Reading a minibinder's interface with a fish adhesion receptor

The surface this binder covers is a patch of strands rich in greasy side chains, bordered by loops and by a helix at the start of the chain. It belongs to the adhesion G-protein coupled receptor G1-like protein of Cyprinidae, the carp family, and the sequence may represent a single domain.

Target: MALDNLEYKMEEMEKSNKSNAMIVMGDVIGLVHVQAKNTETKEINICYSSEHAMAVESQNFMNTNCSWYTKISKEAFYKSRLENNGTAFVGVLLFRNMINMNETKNYTVLNNEVYGITMRAKIYNLTENIDIFFTHNDKVGKASCSSWDGKGELKWTTSGCETEINNTIKCSCSHLTFFAVLM

Starting minibinder, 63 residues: MKTKKERFKEAFDKEYGEVLDELEDLIENGDGETAFAAKFQYLDLELGYELTLEQLEEEEAAQ

The binder meets the target mainly through its second helix. All structures and binding outcomes here are computer predictions, not measurements. Each mutant is built on the running best, initially the starting design, and compared with it.

Problem: Does Leu51Val reduce the binder's predicted affinity for the target?

Solution: Yes, it reduces it. Leucine, on the second helix, rests against the target's Asn5 and Ile23, whereas valine touches Tyr8 and Lys9. The shorter side chain probably cannot reach the greasy Ile23, so leucine stays.

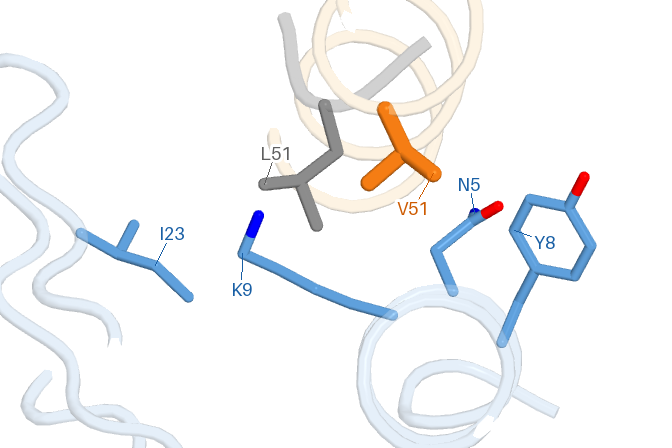
Leu51Val near the target's Asn5, Tyr8, Lys9 and Ile23, with the old side chain gray, the new one orange and target residues blue. Here and below, any dashes link polar atoms that lie close in one sampled model; the text goes by what most predictions agree on, which may be fewer bonds.

Problem: Is Glu50Phe a good idea or a bad idea for binding?

Solution: A good idea, as predicted affinity rises. Both side chains lie against the target's Met25, but an aromatic ring is likely a better partner for methionine than a charged carboxylate. Farther away, the binder's Asp31 and Glu33 pick up contacts with the target's Thr104. This mutant becomes the running best.

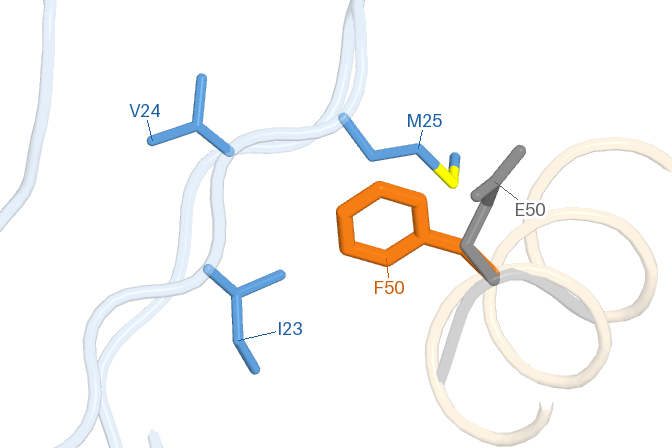
Glu50Phe beside the target's Ile23, Val24 and Met25.

Problem: Hypothetically, would Asp44Glu make this binder worse or better?

Solution: Better, the model predicts. Aspartate, midway along the second helix, hydrogen bonds to the target's Asn5 and the backbone of Met1 and Ala2. Glutamate keeps only the Ala2 bond, but still nestles against Met1 and Ala2 and now reaches Phe95. Its extra carbon may let it bridge the start of the target's chain and the strand surface. Glu44 is carried forward.

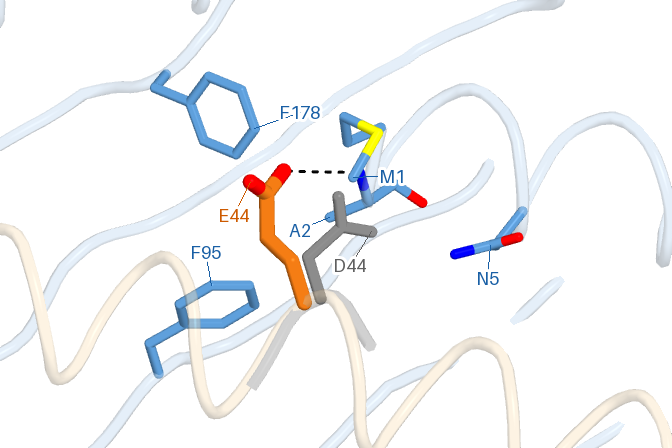
Asp44Glu among the target's Met1, Ala2, Asn5 and Phe95.

Problem: What is the verdict on Ala37Lys with Gln55Arg: a help, a hindrance or neither?

Solution: A help to predicted binding. Ala37 has no lasting contact, while lysine reaches a target loop, hydrogen bonding to the backbone of Gly152 and leaning on Leu154. Toward the helix's far end, arginine turns glutamine's hydrogen bond with the target's Glu12 into a salt bridge. Either mutation could be responsible, and both join the running best.

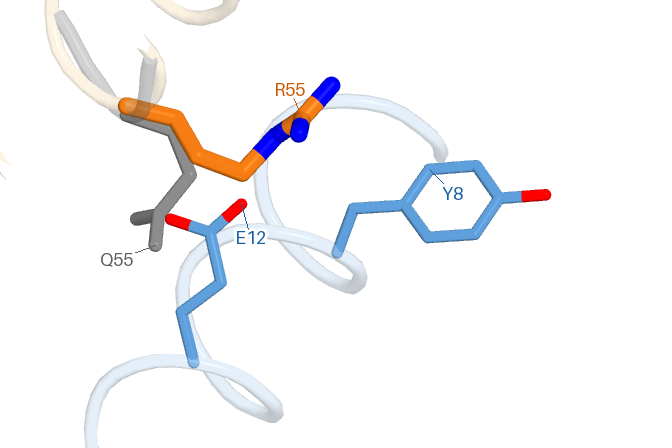
Gln55Arg near the target's Tyr8 and Glu12.

Problem: Do Ala35Val and Phe50Ser together lower the expected affinity?

Solution: Yes, sharply. Position 35 still touches the target's Ile99 and position 50 still touches Met25, but the binder's contacts with Thr104 disappear. Serine offers methionine much less surface than a ring does, and valine may crowd the Ile99 loop. The blame cannot be divided, and neither mutation is kept.

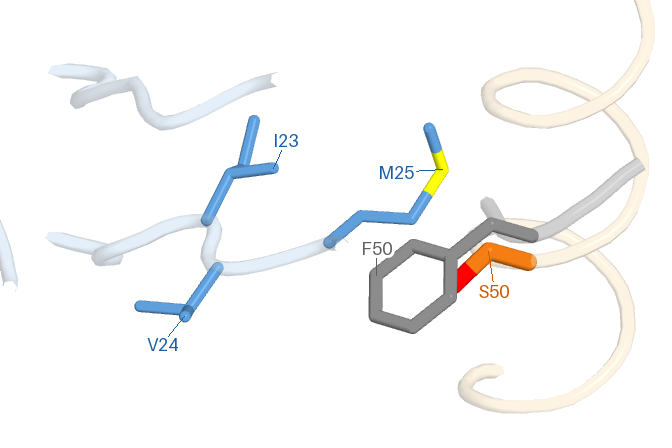
Phe50Ser beside the target's Ile23, Val24 and Met25.

Problem: How about Glu44Val, good idea or bad?

Solution: A bad idea, since computed binding drops. Valine keeps the contact with the target's Phe95, and its backbone hydrogen bonds to Asn5, but it lets go of Met1 and Ala2. Touching Phe95 is apparently not enough without a polar tip to hold the Ala2 backbone. Glutamate stays.

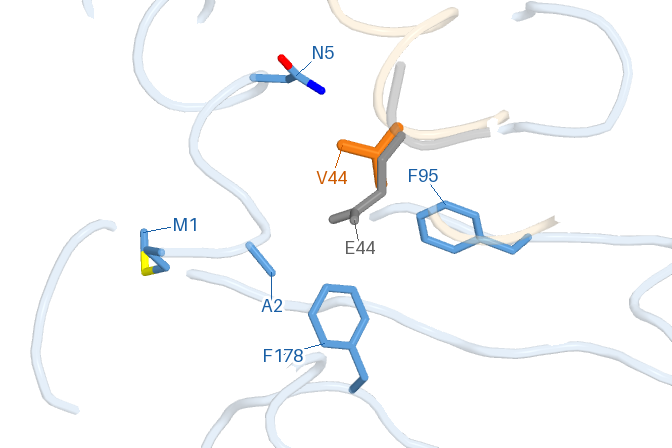
Glu44Val among the target's Met1, Ala2, Asn5 and Phe95.

Problem: Would Gly32Trp leave the binder worse or better at binding?

Solution: Much worse, by prediction. Glycine, at the start of the second helix, only grazes the target loop from Ile99 to Thr104. Tryptophan presses against Ile99 and Met101, but the binder's Asp31 and Glu33 lose their contacts with Thr104 and Lys105. The large ring may push the helix off that part of the loop. Glycine remains.

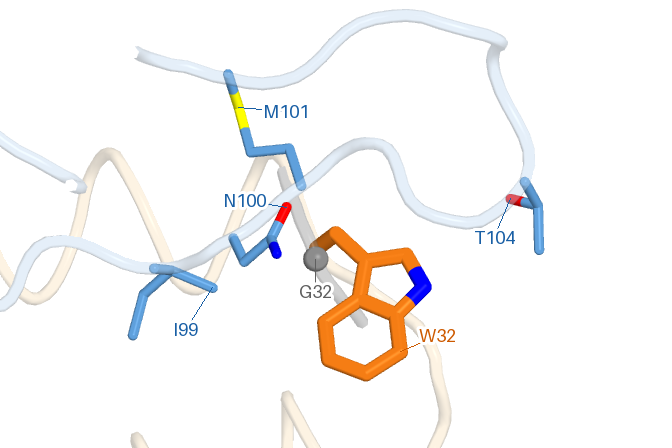
Gly32Trp by the target's Ile99, Asn100, Met101 and Thr104.

Problem: Are Ala35Ile and Glu44Met together a help, a hindrance or neither?

Solution: A large hindrance in the model. Despite its size, isoleucine hardly meets the target's Ile99, which alanine sits against. Methionine touches Ala2 and Phe95 but loses Met1 and the hydrogen bond to the Ala2 backbone. Binder contacts with Thr104 and Lys105 also go. Either mutation could do the damage, and both are dropped.

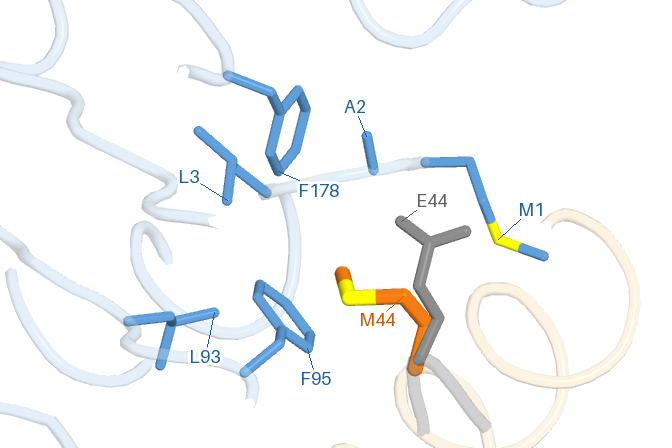
Glu44Met near the target's Met1, Ala2, Leu93 and Phe95.

Problem: Does Glu44Tyr weaken predicted binding?

Solution: Yes, greatly. Tyrosine lies against the target's Met1, Ala2 and Asn5, with a backbone hydrogen bond to Asn5, but gives up both Phe95 and the Ala2 hydrogen bond. Of the residues tried here, only glutamate combines those two, which may explain its advantage. It stays in place.

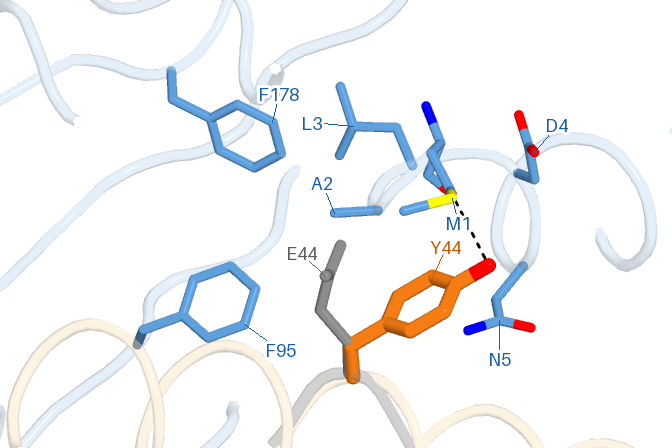
Glu44Tyr among the target's Met1, Ala2, Asn5 and Phe95.

Problem: Is Glu58Ala a good or a bad move for binding?

Solution: Neither, really, as predicted binding holds about steady. Near the end of the helix, glutamate forms a salt bridge with the target's Lys18 but also sits close to the like-charged Glu12. Alanine has no lasting contact, so losing an attraction and a repulsion may roughly cancel. The running best is unchanged.

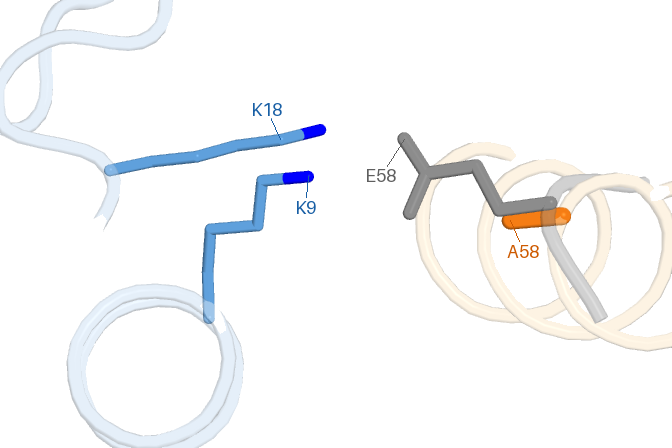
Glu58Ala near the target's Lys9 and Lys18.

Problem: Suppose we make Lys37Ile: is the binder worse or better?

Solution: Neither, with modelled binding about the same. Isoleucine still leans on the target's Leu154 but cannot hydrogen bond to the Gly152 backbone. That bond therefore seems dispensable, at least when a greasy side chain covers Leu154. Lysine is retained.

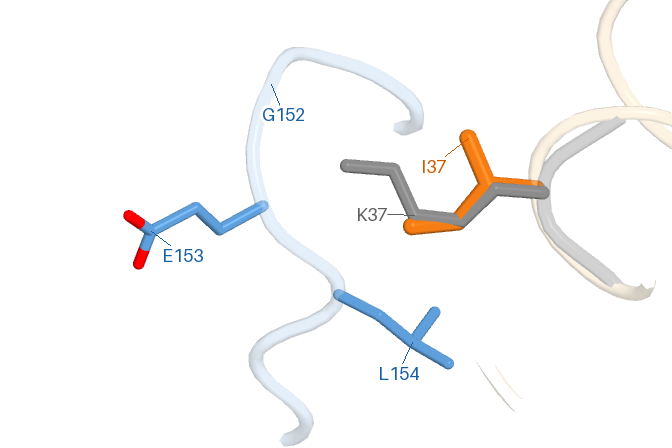
Lys37Ile beside the target's Gly152, Glu153 and Leu154.

Problem: What is the verdict on Phe40Leu?

Solution: A major hindrance to predicted binding. Phenylalanine sits in a pocket formed by the target's Phe95, Met98, Trp148, Gly150 and Phe178. Leucine reaches only Phe95 and Trp148, and the binder's contacts with Thr104 and Lys105 vanish too. The pocket seems to need the breadth of a ring as well as greasiness, so Phe40 stays.

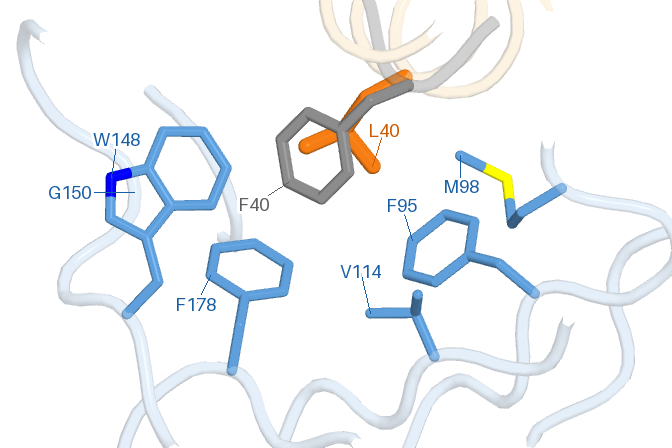
Phe40Leu among the target's Phe95, Met98, Trp148, Gly150 and Phe178.

Problem: Do Glu33Arg and Glu46Phe together reduce the computed affinity?

Solution: Yes, they do. Glu33 forms a salt bridge with the target's Lys105 and a backbone hydrogen bond to Thr104. Arginine loses both, though it keeps touching Leu154 and bonds to its backbone. Position 46 contacts Met25 either way. Reversing the charge near Lys105 is a plausible cause, but the pair does not isolate it. Neither is kept.

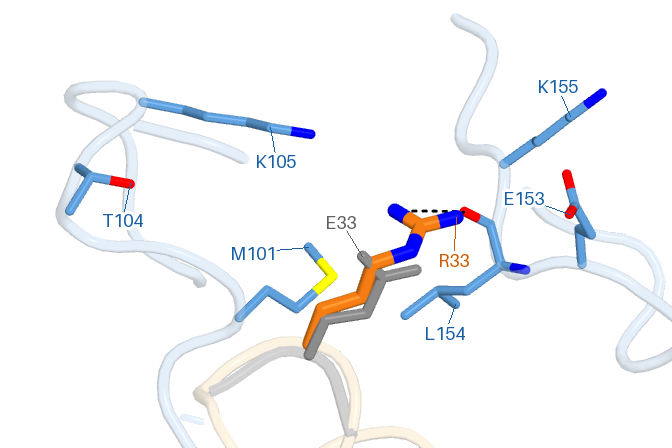
Glu33Arg near the target's Thr104, Lys105 and Leu154.

Problem: Val19Glu: a good idea or a bad one?

Solution: Neither, as expected affinity barely moves. This position is on the binder's first helix, and neither side chain has a lasting contact with the target, which probably explains why adding a charge matters so little. Valine stays.

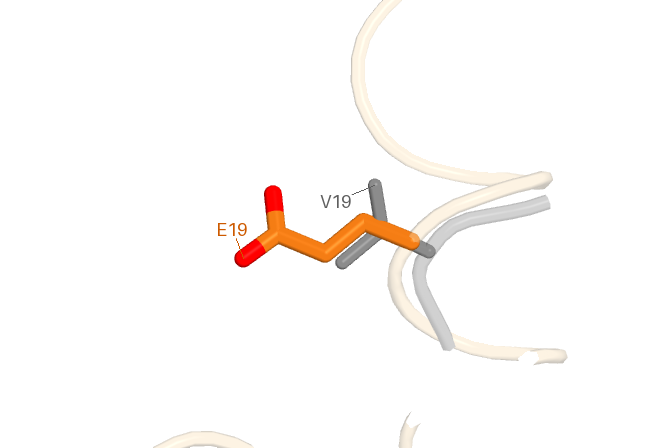
Val19Glu, with no target residue close enough to be drawn.

Problem: Would Gly32Ser make for worse or better binding?

Solution: Neither better nor worse, the model suggests. Where glycine merely brushes the loop, serine touches the target's Met101 and hydrogen bonds to Thr104 and its backbone. The contacts do not explain why this brings no gain, but a small side chain seems to fit where tryptophan does not. Glycine is kept.

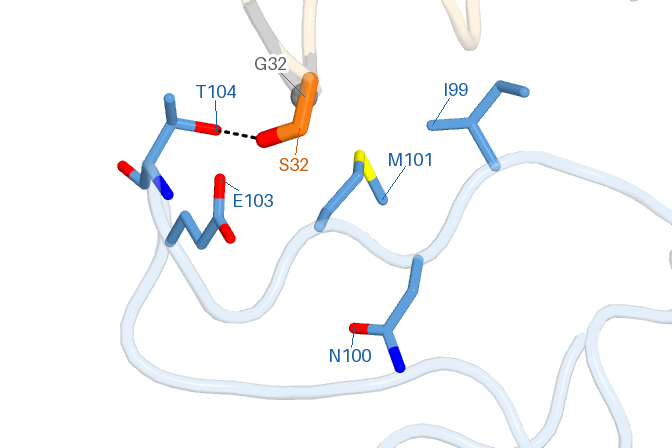
Gly32Ser by the target's Ile99, Met101 and Thr104.

Problem: Does Leu47Asn count as a help, a hindrance or neither?

Solution: A severe hindrance to modelled binding. Leucine, in the middle of the binding face, sits against the target's Ala2 and Leu93, while asparagine touches Met25 and Leu93. A polar amide among these greasy neighbors likely gives up water without finding a hydrogen bond in return. Leucine remains.

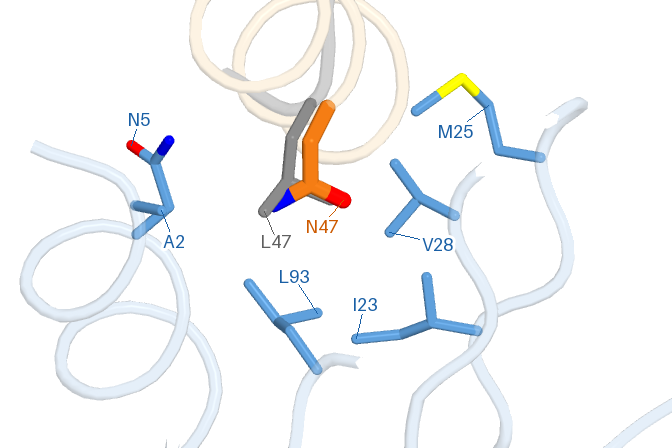
Leu47Asn among the target's Ala2, Met25 and Leu93.

Problem: Does Glu46Asn cost the binder any predicted affinity?

Solution: No, it leaves it about as it is. Both residues of this second-helix position rest on the target's Met25, so that contact apparently needs neither the negative charge nor the extra length. The running best keeps glutamate.

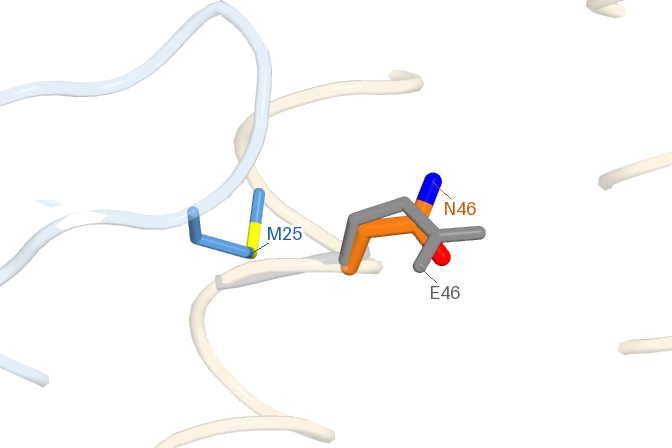
Glu46Asn beside the target's Met25.

The best design overall carries Ala37Lys, Asp44Glu, Glu50Phe and Gln55Arg. Its predicted binding is far better than that of the start, and the model is confident about its interface.

Final minibinder: MKTKKERFKEAFDKEYGEVLDELEDLIENGDGETAFKAKFQYLELELGYFLTLERLEEEEAAQ

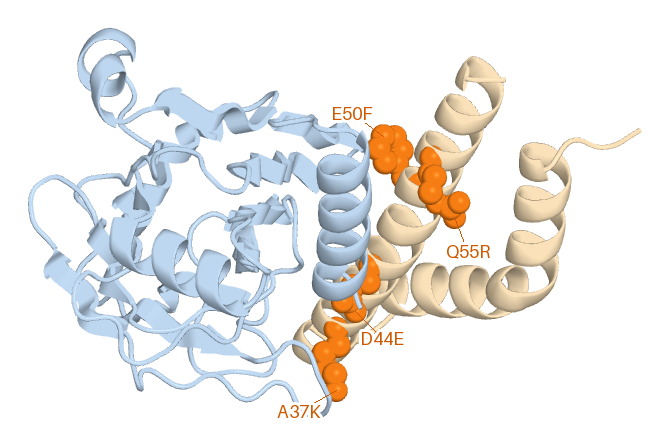
The final complex, with the target pale blue, the binder pale orange and side chains that differ from the start as orange spheres.

For this target, the predictions favor a helix with a full, greasy binding face. They favor the ring of Phe40 in the pocket around the target's Phe95 and Trp148, Leu47 against Leu93, Phe50 against Met25 and a leucine at 51 long enough to reach Ile23. The binder's Phe36, Lys39 and Leu43 also make extensive contacts, though none is tested here. At 44 the preferred residue is glutamate, which spans the target's Ala2 backbone and Phe95.

Around this core, the favored design pairs charges, with the binder's Glu33 facing the target's Lys105 and Arg55 facing Glu12, and keeps position 35 small. That advice rests on paired mutations and is less certain. Positions 19, 37, 46 and 58 each tolerate the single replacement made on the running best, and 32 accepts glycine or serine. The predictions argue against great bulk at 32, valine or tyrosine at 44, a polar residue at 47 and smaller side chains at 40 or 51.